Designing a nanobody against a Bradyrhizobium histidine kinase

A tyrosine lies on the beta strands of a Bradyrhizobium histidine kinase, with valines and a leucine nearby and charged side chains around them. This patch is the target site for a nanobody binder.

Target sequence: MTQLSDSGGSLLLRELDHRIKNELTCAICAISAKAMQSNSVVVKTALLDVVDHLHQWSDVHRALQMPAQERLIDAARYLQRVCVSITKYRLAGLAISVLFSADDLQLEGERCWKLGLIVSELMTNVARHAQFDCRHPELRVELVLAGKIVKCVVSDNGSAPEAVRHGRGLTIVGELACSLGGRVHTSCVTEGFYFLLTFPMTETEQSSAGANHGVWRKVRRPQRMQRSRTEDLG

Starting nanobody: DVQLQASGGGSVQAGGSLRLSCVASQNILDFFLMGWYRQVPGSQRERVALIIDVFTHYAGSVEGRFTISRDNAKNSIYLQMNNLKPEDSAVYYCRAHDDNDYWGQGTQVTVSS

A model of the two together, with the target as the first chain:
């Protein structure tokens, strides 16, 4: 007998996920085929660039997939993979340093997935809206366990006005935070944007809590070859 | 209505240490962030260190040498400055931010070679 109160939305999200991946694969195949049929080097190169972009989107989508089964997930490792994917595919043209630090902790799979979606939207916000006056642009993602409260800050040292930063993505972030039993605080100052998420651990997550504090890791090194290539392509 | 009182500046030789204090007139847990900024004559005010909840951020030029901390019972934040260099000479201002920005009056730090 099927329980009507179960999370049927989780099953539907997984099916939508599968369909999105299939559609991306189909688009990649179709564009690749047109590139192979072209006699023009300019057209072929342009279409292959589009294929590369679609592969990048597919990789981000894969990094943000809901876990296949509900279990405790290494949140630091999961979030690092999200940060690597967003940095590689959304921040590639910005020559921005991305720093990551996370305490050891495990979250239930769906909750870890929601954290990843929040962080992805906040990092994408930087890519779309931040403007950097300083010599060394920086984005930080920090995950800390304070007692039984998970705290996450996403911040950048850009100078974009707060009004530029708001959008539909931040509405979704608020809803996801609420579904974690948490809340989100924002502050936009002249020299940066700070987004603080707090949410409580579940009882299961508390029994697995570690004591190890995170160390800073560079998610992406500024690359001179990427900057030179970006300038050439304009 | 919000008052920030900065103190602890002074003169010190290179390699020395100073500790700055900033006392707020209200509960510092009400602010989203607090921090220290500095300004040399002819330059814009620059960020030195911030505290946001349990998180701390530092300017690259001071990381490893300066430490920001908070004492909630005393409504205070501190900046411990070690291994001071002449280029650290500036007026240091504390800042508190919620929906509004609040600044202290500043305290002079002078580092001689």
């Amino acid at each position: 007998m099927t329980q009507l109160s179960d999370s049927g939305g989780s099953l539907l999200l997984r099916e939508l996920d599968h369909r999105i991946k299939n559609e991306l694969t189909c688009a990649i195949c179709a564009i690749s085929a047109k590139a192979m049929q072209s006699n023009s080097v300019v057209v072929k190169t342009a279409l292959l660039d589009v294929v590369d972009h679609l592969h990048q989107w597919s990789d981000v989508h894969r990094a943000l997939q809901m876990p296949a089964q509900e279990r405790l997930i290494d949140a630091a490792r999961y979030l690092q993979r999200v940060c690597v994917s967003i940095t590689k595919y959304r921040l590639a043209g910005l020559a921005i340093s991305v720093l990551f630090s996370a305490d050891d902790l495990q979250l239930e799979g769906e909750r870890c997935w929601k954290l990843g979606l929040i962080v992805s939207e906040l990092m994408t916000n930087v890519a779309r809206h931040a403007q950097f006056d300083c010599r060394h642009p920086e984005l930080r993602v920090e995950l800390v366990l304070a007692g039984k409260i998970v705290k996450c800050v996403v911040s950048d040292n850009g100078s974009a006005p707060e009004a530029v930063r708001h959008g539909r993505g931040l509405t979704i972030v608020g809803e996801l935070a609420c579904s974690l039993g948490g809340r989100v605080h924002t502050s936009c100052v002249t020299e940066g944007f700070y987004f603080l998420l707090t949410f409580p651990m579940t009882e299961t997550e508390q029994s697995s809590a570690g004591a190890n504090h995170g160390v800073w890791r560079k998610v992406r090194r500024p690359q001179r070859m990427q900057r030179s290539r970006t300038e050439d392509l304009g | 209505d919000v008052q920030l009182q900065a103190s602890g500046g002074g003169s010190v030789q290179a390699g020395g240490s100073l500790r700055l204090s900033c006392v707020a007139s209200q509960n510092i847990l009400d602010f989203f962030l607090m921090g220290w900024y500095r300004q040399v004559p002819g330059s814009q005010r620059e960020r030195v260190a911030l505290i946001i909840d349990v998180f701390t951020h530092y300017a690259g030029s001071v990381e490893g040498r300066f430490t920001i901390s908070r004492d909630n019972a005393k409504n205070s934040i501190y900046l411990q400055m070690n291994n001071l260099k002449p280029e650290d000479s500036a007026v240091y201002y504390c800042r508190a931010h919620d929906d509004n920005d609040y600044w202290g009056q500043g305290t002079q730090v002078t580092v001689s070679s």

All structures and outcomes described here are computed, and none has been measured in an experiment. Residues are numbered sequentially along each chain, without an antibody numbering scheme.

The tyrosine is target Tyr194. At the start it is contacted by the binder's Phe32 and Leu33 in CDR1, Arg47 in the framework, and Leu50 and Ile52 in CDR2. Each trial mutates the working design, meaning the best so far, and is compared with it.

Trial 1. What does V54L do in CDR2?

Prediction: binding is weaker. Binder Val54 rests against target Val144 and Lys151. Leucine keeps the lysine contact but trades Val144 for Ala146, suggesting that the longer side chain sits less comfortably here. Val54 stays.

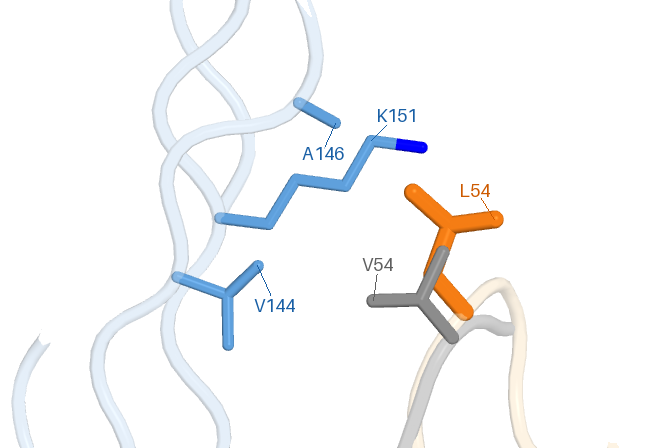
V54L beside target Val144, Ala146 and Lys151, with the old side chain in gray, the new one in orange and target residues in blue. The close-ups each come from a single predicted structure, whose polar contacts are dashed; only those that persist from model to model count as bonds in the text.

Trial 2. How does the CDR2 pair D53R+H57F fare?

Prediction: binding is much weaker. Binder Asp53 forms a salt bridge with target Lys151, and binder His57 hydrogen-bonds to target Glu142. The variant has no reliable modelled pose, so its contacts are unknown. Arginine may repel the lysine, but this trial cannot separate the two mutations. Neither is kept.

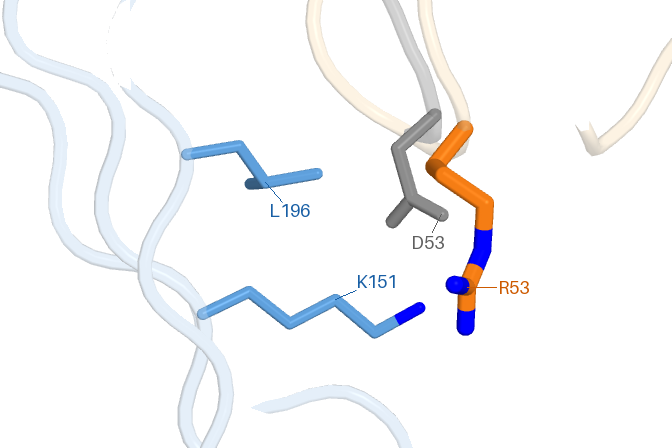
D53R with target Lys151 and Leu196.

Trial 3. Does I52L, a swap between isomers in CDR2, matter?

Prediction: it greatly impairs binding. Binder Ile52 lies against target Tyr194, whereas the leucine variant cannot be placed with confidence. Size and hydrophobicity hardly change, so the branching of isoleucine may be what suits this position. Ile52 remains.

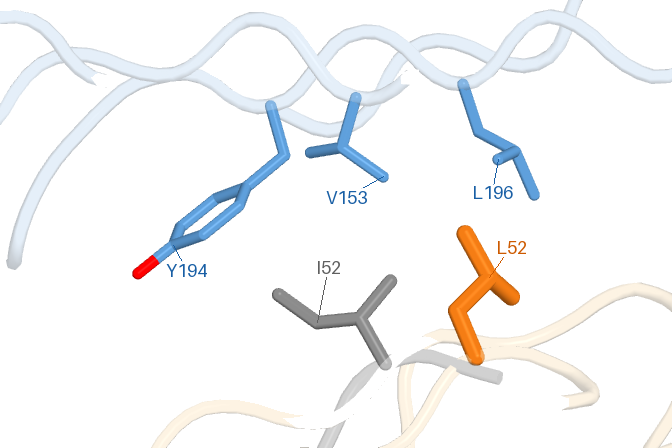
I52L near target Val153, Tyr194 and Leu196.

Trial 4. What follows from F32E in CDR1?

Prediction: far weaker binding. The ring of binder Phe32 covers target His185, Ser187, Tyr194 and Leu196. With glutamate, no dependable complex emerges. The likely cost is the loss of a broad nonpolar face, along with burial of a charge that prefers water. Phe32 is retained.

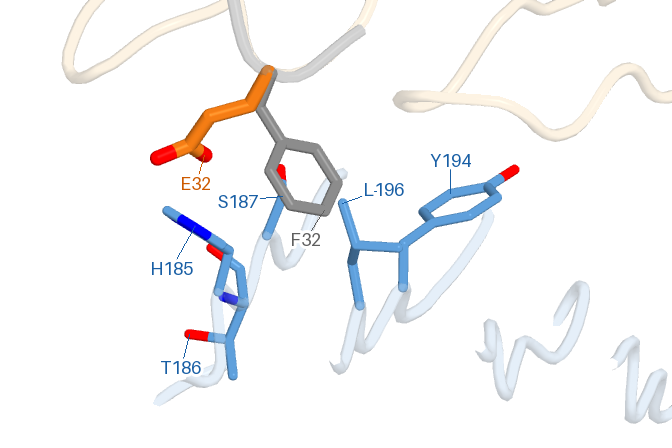
F32E among target His185, Ser187, Tyr194 and Leu196.

Trial 5. What happens when F55H exchanges one ring for another in CDR2?

Prediction: binding is severely impaired. Binder Phe55 nestles among target Glu142, Val144, Lys151, Cys152, Val153 and Leu196. The histidine variant's placement is uncertain. Its smaller, more polar ring probably matches the valines and leucine poorly, and the working design keeps phenylalanine.

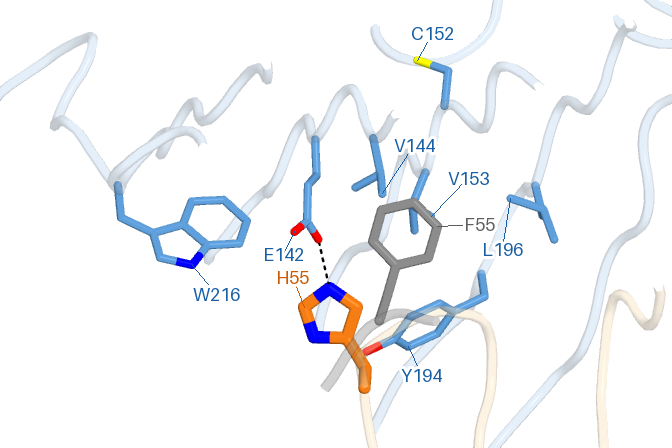
F55H with target Glu142, Val144, Cys152, Val153 and Leu196.

Trial 6. How does H97E in CDR3 affect binding?

Prediction: it weakens binding. Binder His97 hydrogen-bonds to target Ser187 and touches Val189, while glutamate keeps only the hydrogen bond. Target Glu191 also loses its hydrogen bond with binder Tyr37 and its salt bridge with binder Arg95. An added negative charge may unsettle this region. The mutation is dropped.

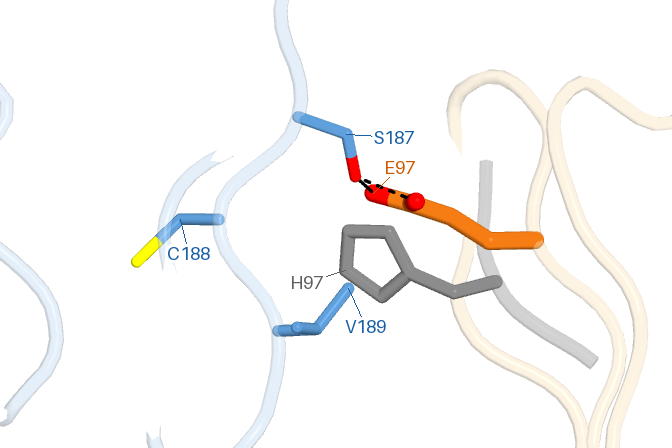
H97E beside target Ser187, Cys188 and Val189.

Trial 7. What comes of H57F+H97N, spanning CDR2 and CDR3?

Prediction: binding is stronger. At binder position 57, the hydrogen bond to target Glu142 gives way to phenylalanine packing against Arg140, Val153 and Tyr194. Next door, binder Thr56 gains a backbone hydrogen bond to target Arg140. Binder Asn97 preserves the hydrogen bond to target Ser187, though it lacks histidine's contact with Val189 in this model.

A nonpolar ring plausibly suits the valine and tyrosine, but the mutations arrive together, so neither can take sole credit. Both enter the working design. Since Phe57 is tolerated here, D53R becomes the likelier cause of the loss in trial 2.

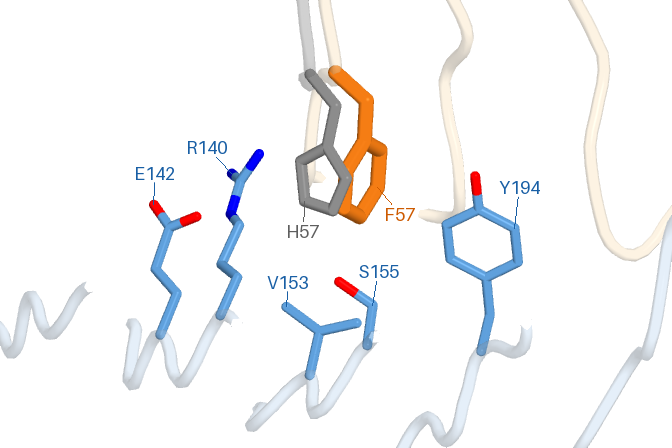
H57F among target Arg140, Glu142, Val153 and Tyr194.

Trial 8. What is the effect of R95M in CDR3?

Prediction: it improves binding. Binder Arg95 leans on target Val189 and forms a salt bridge with Glu191. Methionine keeps the valine contact and gives up the bridge. Binder Tyr37 moves from target Glu191 to Thr190, touching it and hydrogen-bonding to its backbone. Binder Leu33 gains contact with target Val189, while binder Phe32 loses one with target Thr186.

An exposed salt bridge often contributes little because water competes for both charges, so nonpolar packing around the valine may be worth more. R95M is carried forward.

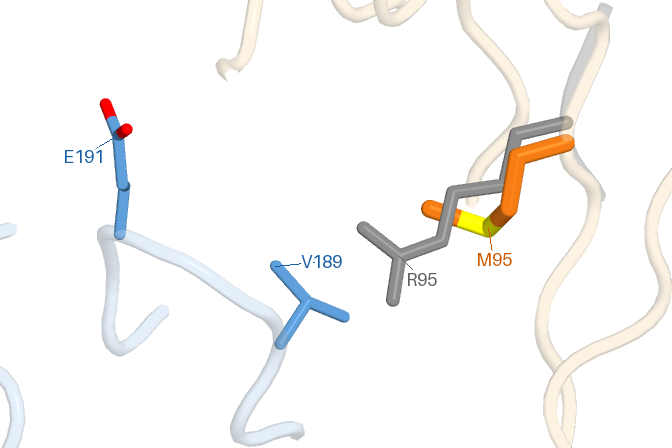
R95M with target Val189 and Glu191.

Trial 9. How does the design respond to D53Q in CDR2?

Prediction: binding is far weaker. Binder Asp53 touches target Leu196 and pairs with Lys151, and the glutamine variant yields no trustworthy pose. Together with the arginine result, this suggests that the negative charge matters here, although both replacements are also longer. Asp53 stays.

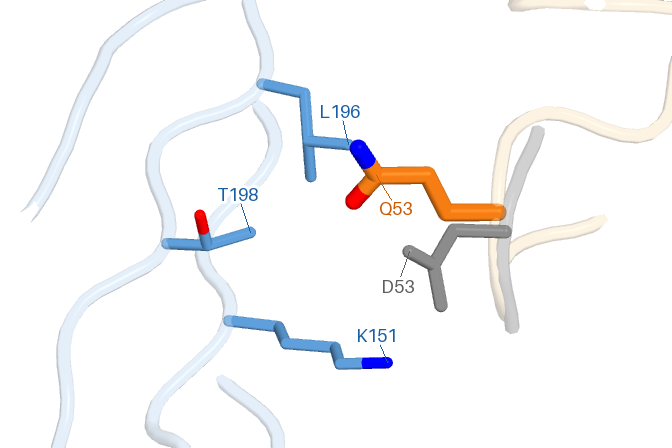
D53Q near target Lys151, Leu196 and Thr198.

Trial 10. What does L33R+L50E do across CDR1 and CDR2?

Prediction: the pair sharply impairs binding. In the working design, binder Leu33 meets target Val189 and binder Leu50 meets target Tyr194. The variant's contacts cannot be assigned reliably. Charges probably suit these surfaces poorly, but either mutation or both could be responsible. Both are discarded.

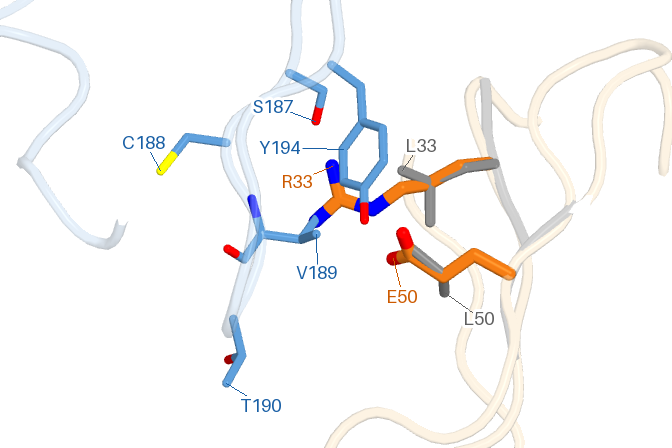
L33R+L50E with target Ser187, Val189, Thr190 and Tyr194.

Trial 11. Where does F57L in CDR2 leave the design?

Prediction: with weaker binding. Binder Phe57 lies against target Arg140, Val153 and Tyr194, whereas leucine only grazes Arg140 and Ser155. Elsewhere, binder Leu33 gains contact with target Tyr194, and binder Tyr37 loses its packing against target Thr190. Binder Arg47 leaves target Glu191 and forms a salt bridge with Glu138. Hydrophobicity alone seems insufficient at position 57, where the broad ring appears to fill the space better. Phe57 is kept.

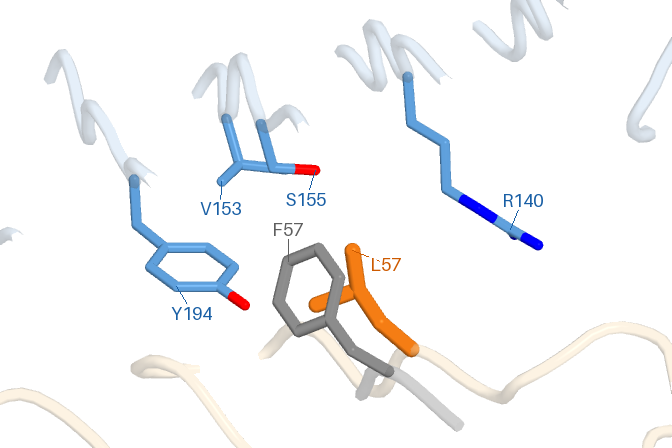
F57L beside target Arg140, Val153, Ser155 and Tyr194.

Trial 12. What happens when L50F+V54F adds two rings to CDR2?

Prediction: binding is much weaker. Binder Phe50 keeps leucine's contact with target Tyr194 and adds Val189. Binder Val54 by now only brushes target Val144 and Lys151, while phenylalanine presses against both and reaches Ala146. Binder Leu33 also gains target Tyr194.

However, binder Arg47 loses its hydrogen bond to that tyrosine, and binder Asp53 and Phe55 lose contact with target Leu196 and Cys152, respectively. The added bulk may displace useful neighbours, though the separate effects of the rings are unknown. Neither is adopted.

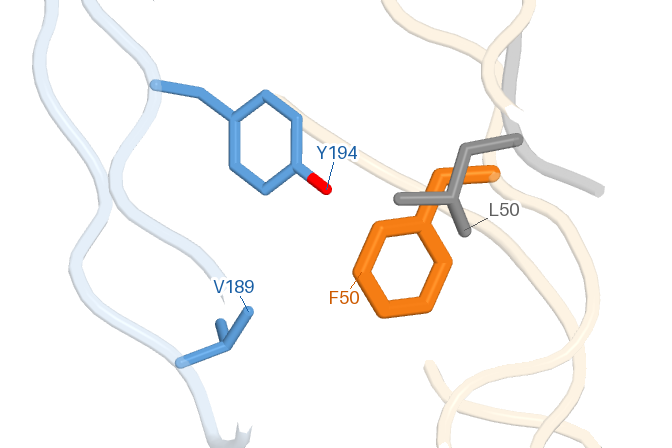
L50F with target Val189 and Tyr194.

Trial 13. How does N97Y in CDR3 turn out?

Prediction: it greatly impairs binding. In the working design, binder Asn97 hydrogen-bonds to target Ser187 and now also touches Val189. Tyrosine leaves the complex without a convincing arrangement. It can form hydrogen bonds too, but may be too large for a place that accepts asparagine or histidine. Asn97 remains.

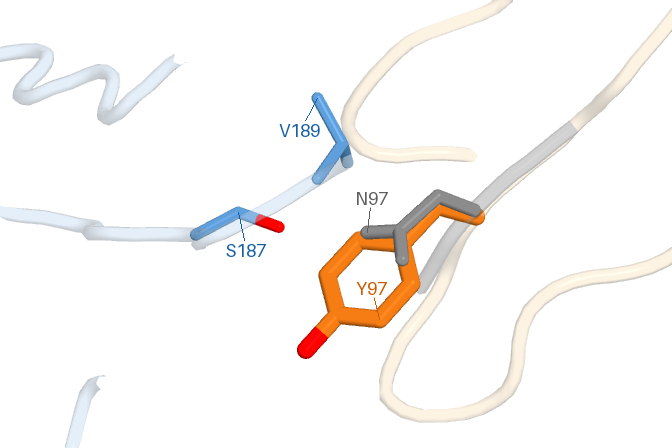
N97Y beside target Ser187 and Val189.

Trial 14. What results from F55G in CDR2?

Prediction: far weaker binding. Glycine removes the binder ring that covers the patch around target Val144, Val153 and Leu196, and no reliable pose is found. It may also loosen the loop. Since histidine fares badly too, a large nonpolar side chain seems important here. Phe55 stays.

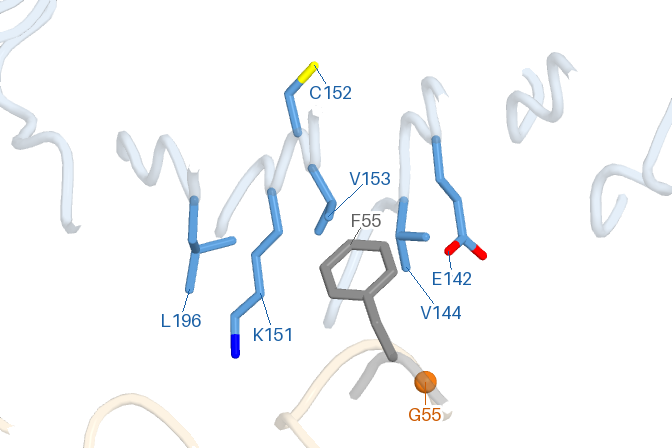
F55G among target Glu142, Val144, Lys151, Cys152, Val153 and Leu196.

Trial 15. What does L50E in CDR2 do on its own?

Prediction: binding is severely impaired. Binder Leu50 sits against target Tyr194, while the glutamate variant cannot be positioned with any certainty. Burying a charge against the ring is a likely reason. This mutation could by itself account for trial 10, leaving the effect of L33R unresolved. Leu50 is retained.

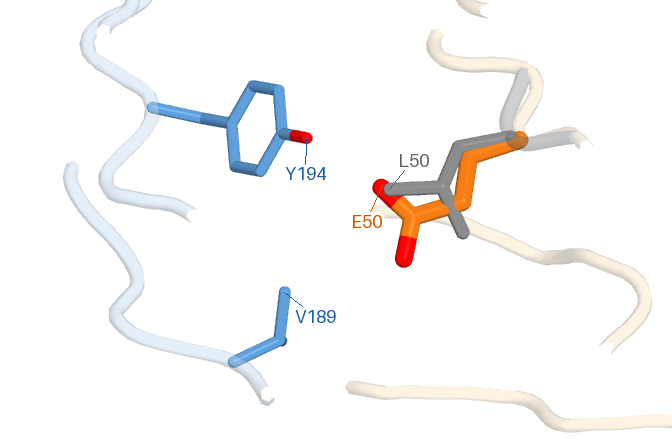
L50E near target Val189 and Tyr194.

The best design overall carries H57F+R95M+H97N. Its predicted binding is much stronger than that of the starting nanobody, and its interface is modelled with confidence.

Final nanobody: DVQLQASGGGSVQAGGSLRLSCVASQNILDFFLMGWYRQVPGSQRERVALIIDVFTFYAGSVEGRFTISRDNAKNSIYLQMNNLKPEDSAVYYCMANDDNDYWGQGTQVTVSS

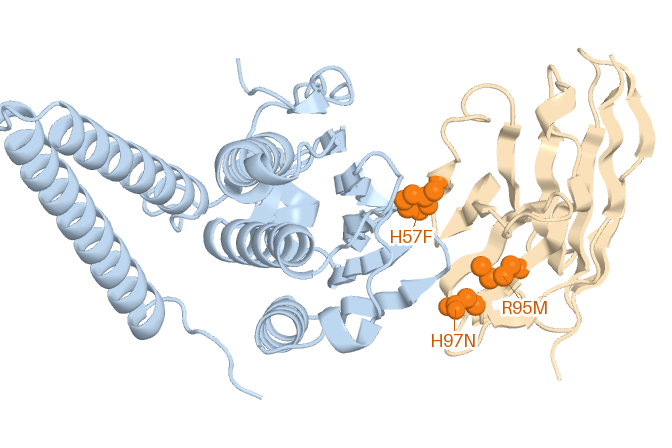
The whole final complex, with the target in pale blue, the binder in pale orange and the side chains changed by H57F+R95M+H97N as orange spheres.

For this target, the predictions favor a closely fitted nonpolar surface over Tyr194 and the nearby valines and leucine. The binder supplies it with phenylalanines at 32, 55 and 57, with Leu50 and Ile52 against the tyrosine, and with Leu33 and Met95 against target Val189.

Around that core, they favor binder Asp53 opposite target Lys151 and a compact, neutral hydrogen-bonding residue at binder position 97 opposite target Ser187. Binder Tyr37, Arg47 and Thr56 add modelled hydrogen bonds, though no trial mutates them. The salt bridge from binder position 95 to target Glu191 appears dispensable.

In the binder, the predictions argue against negative charge at 32, 50 or 97, losing the aspartate at 53, and smaller side chains at 55 or 57. They also disfavor leucine at 52 or 54, tyrosine at 97, and rings at 50 and 54 together.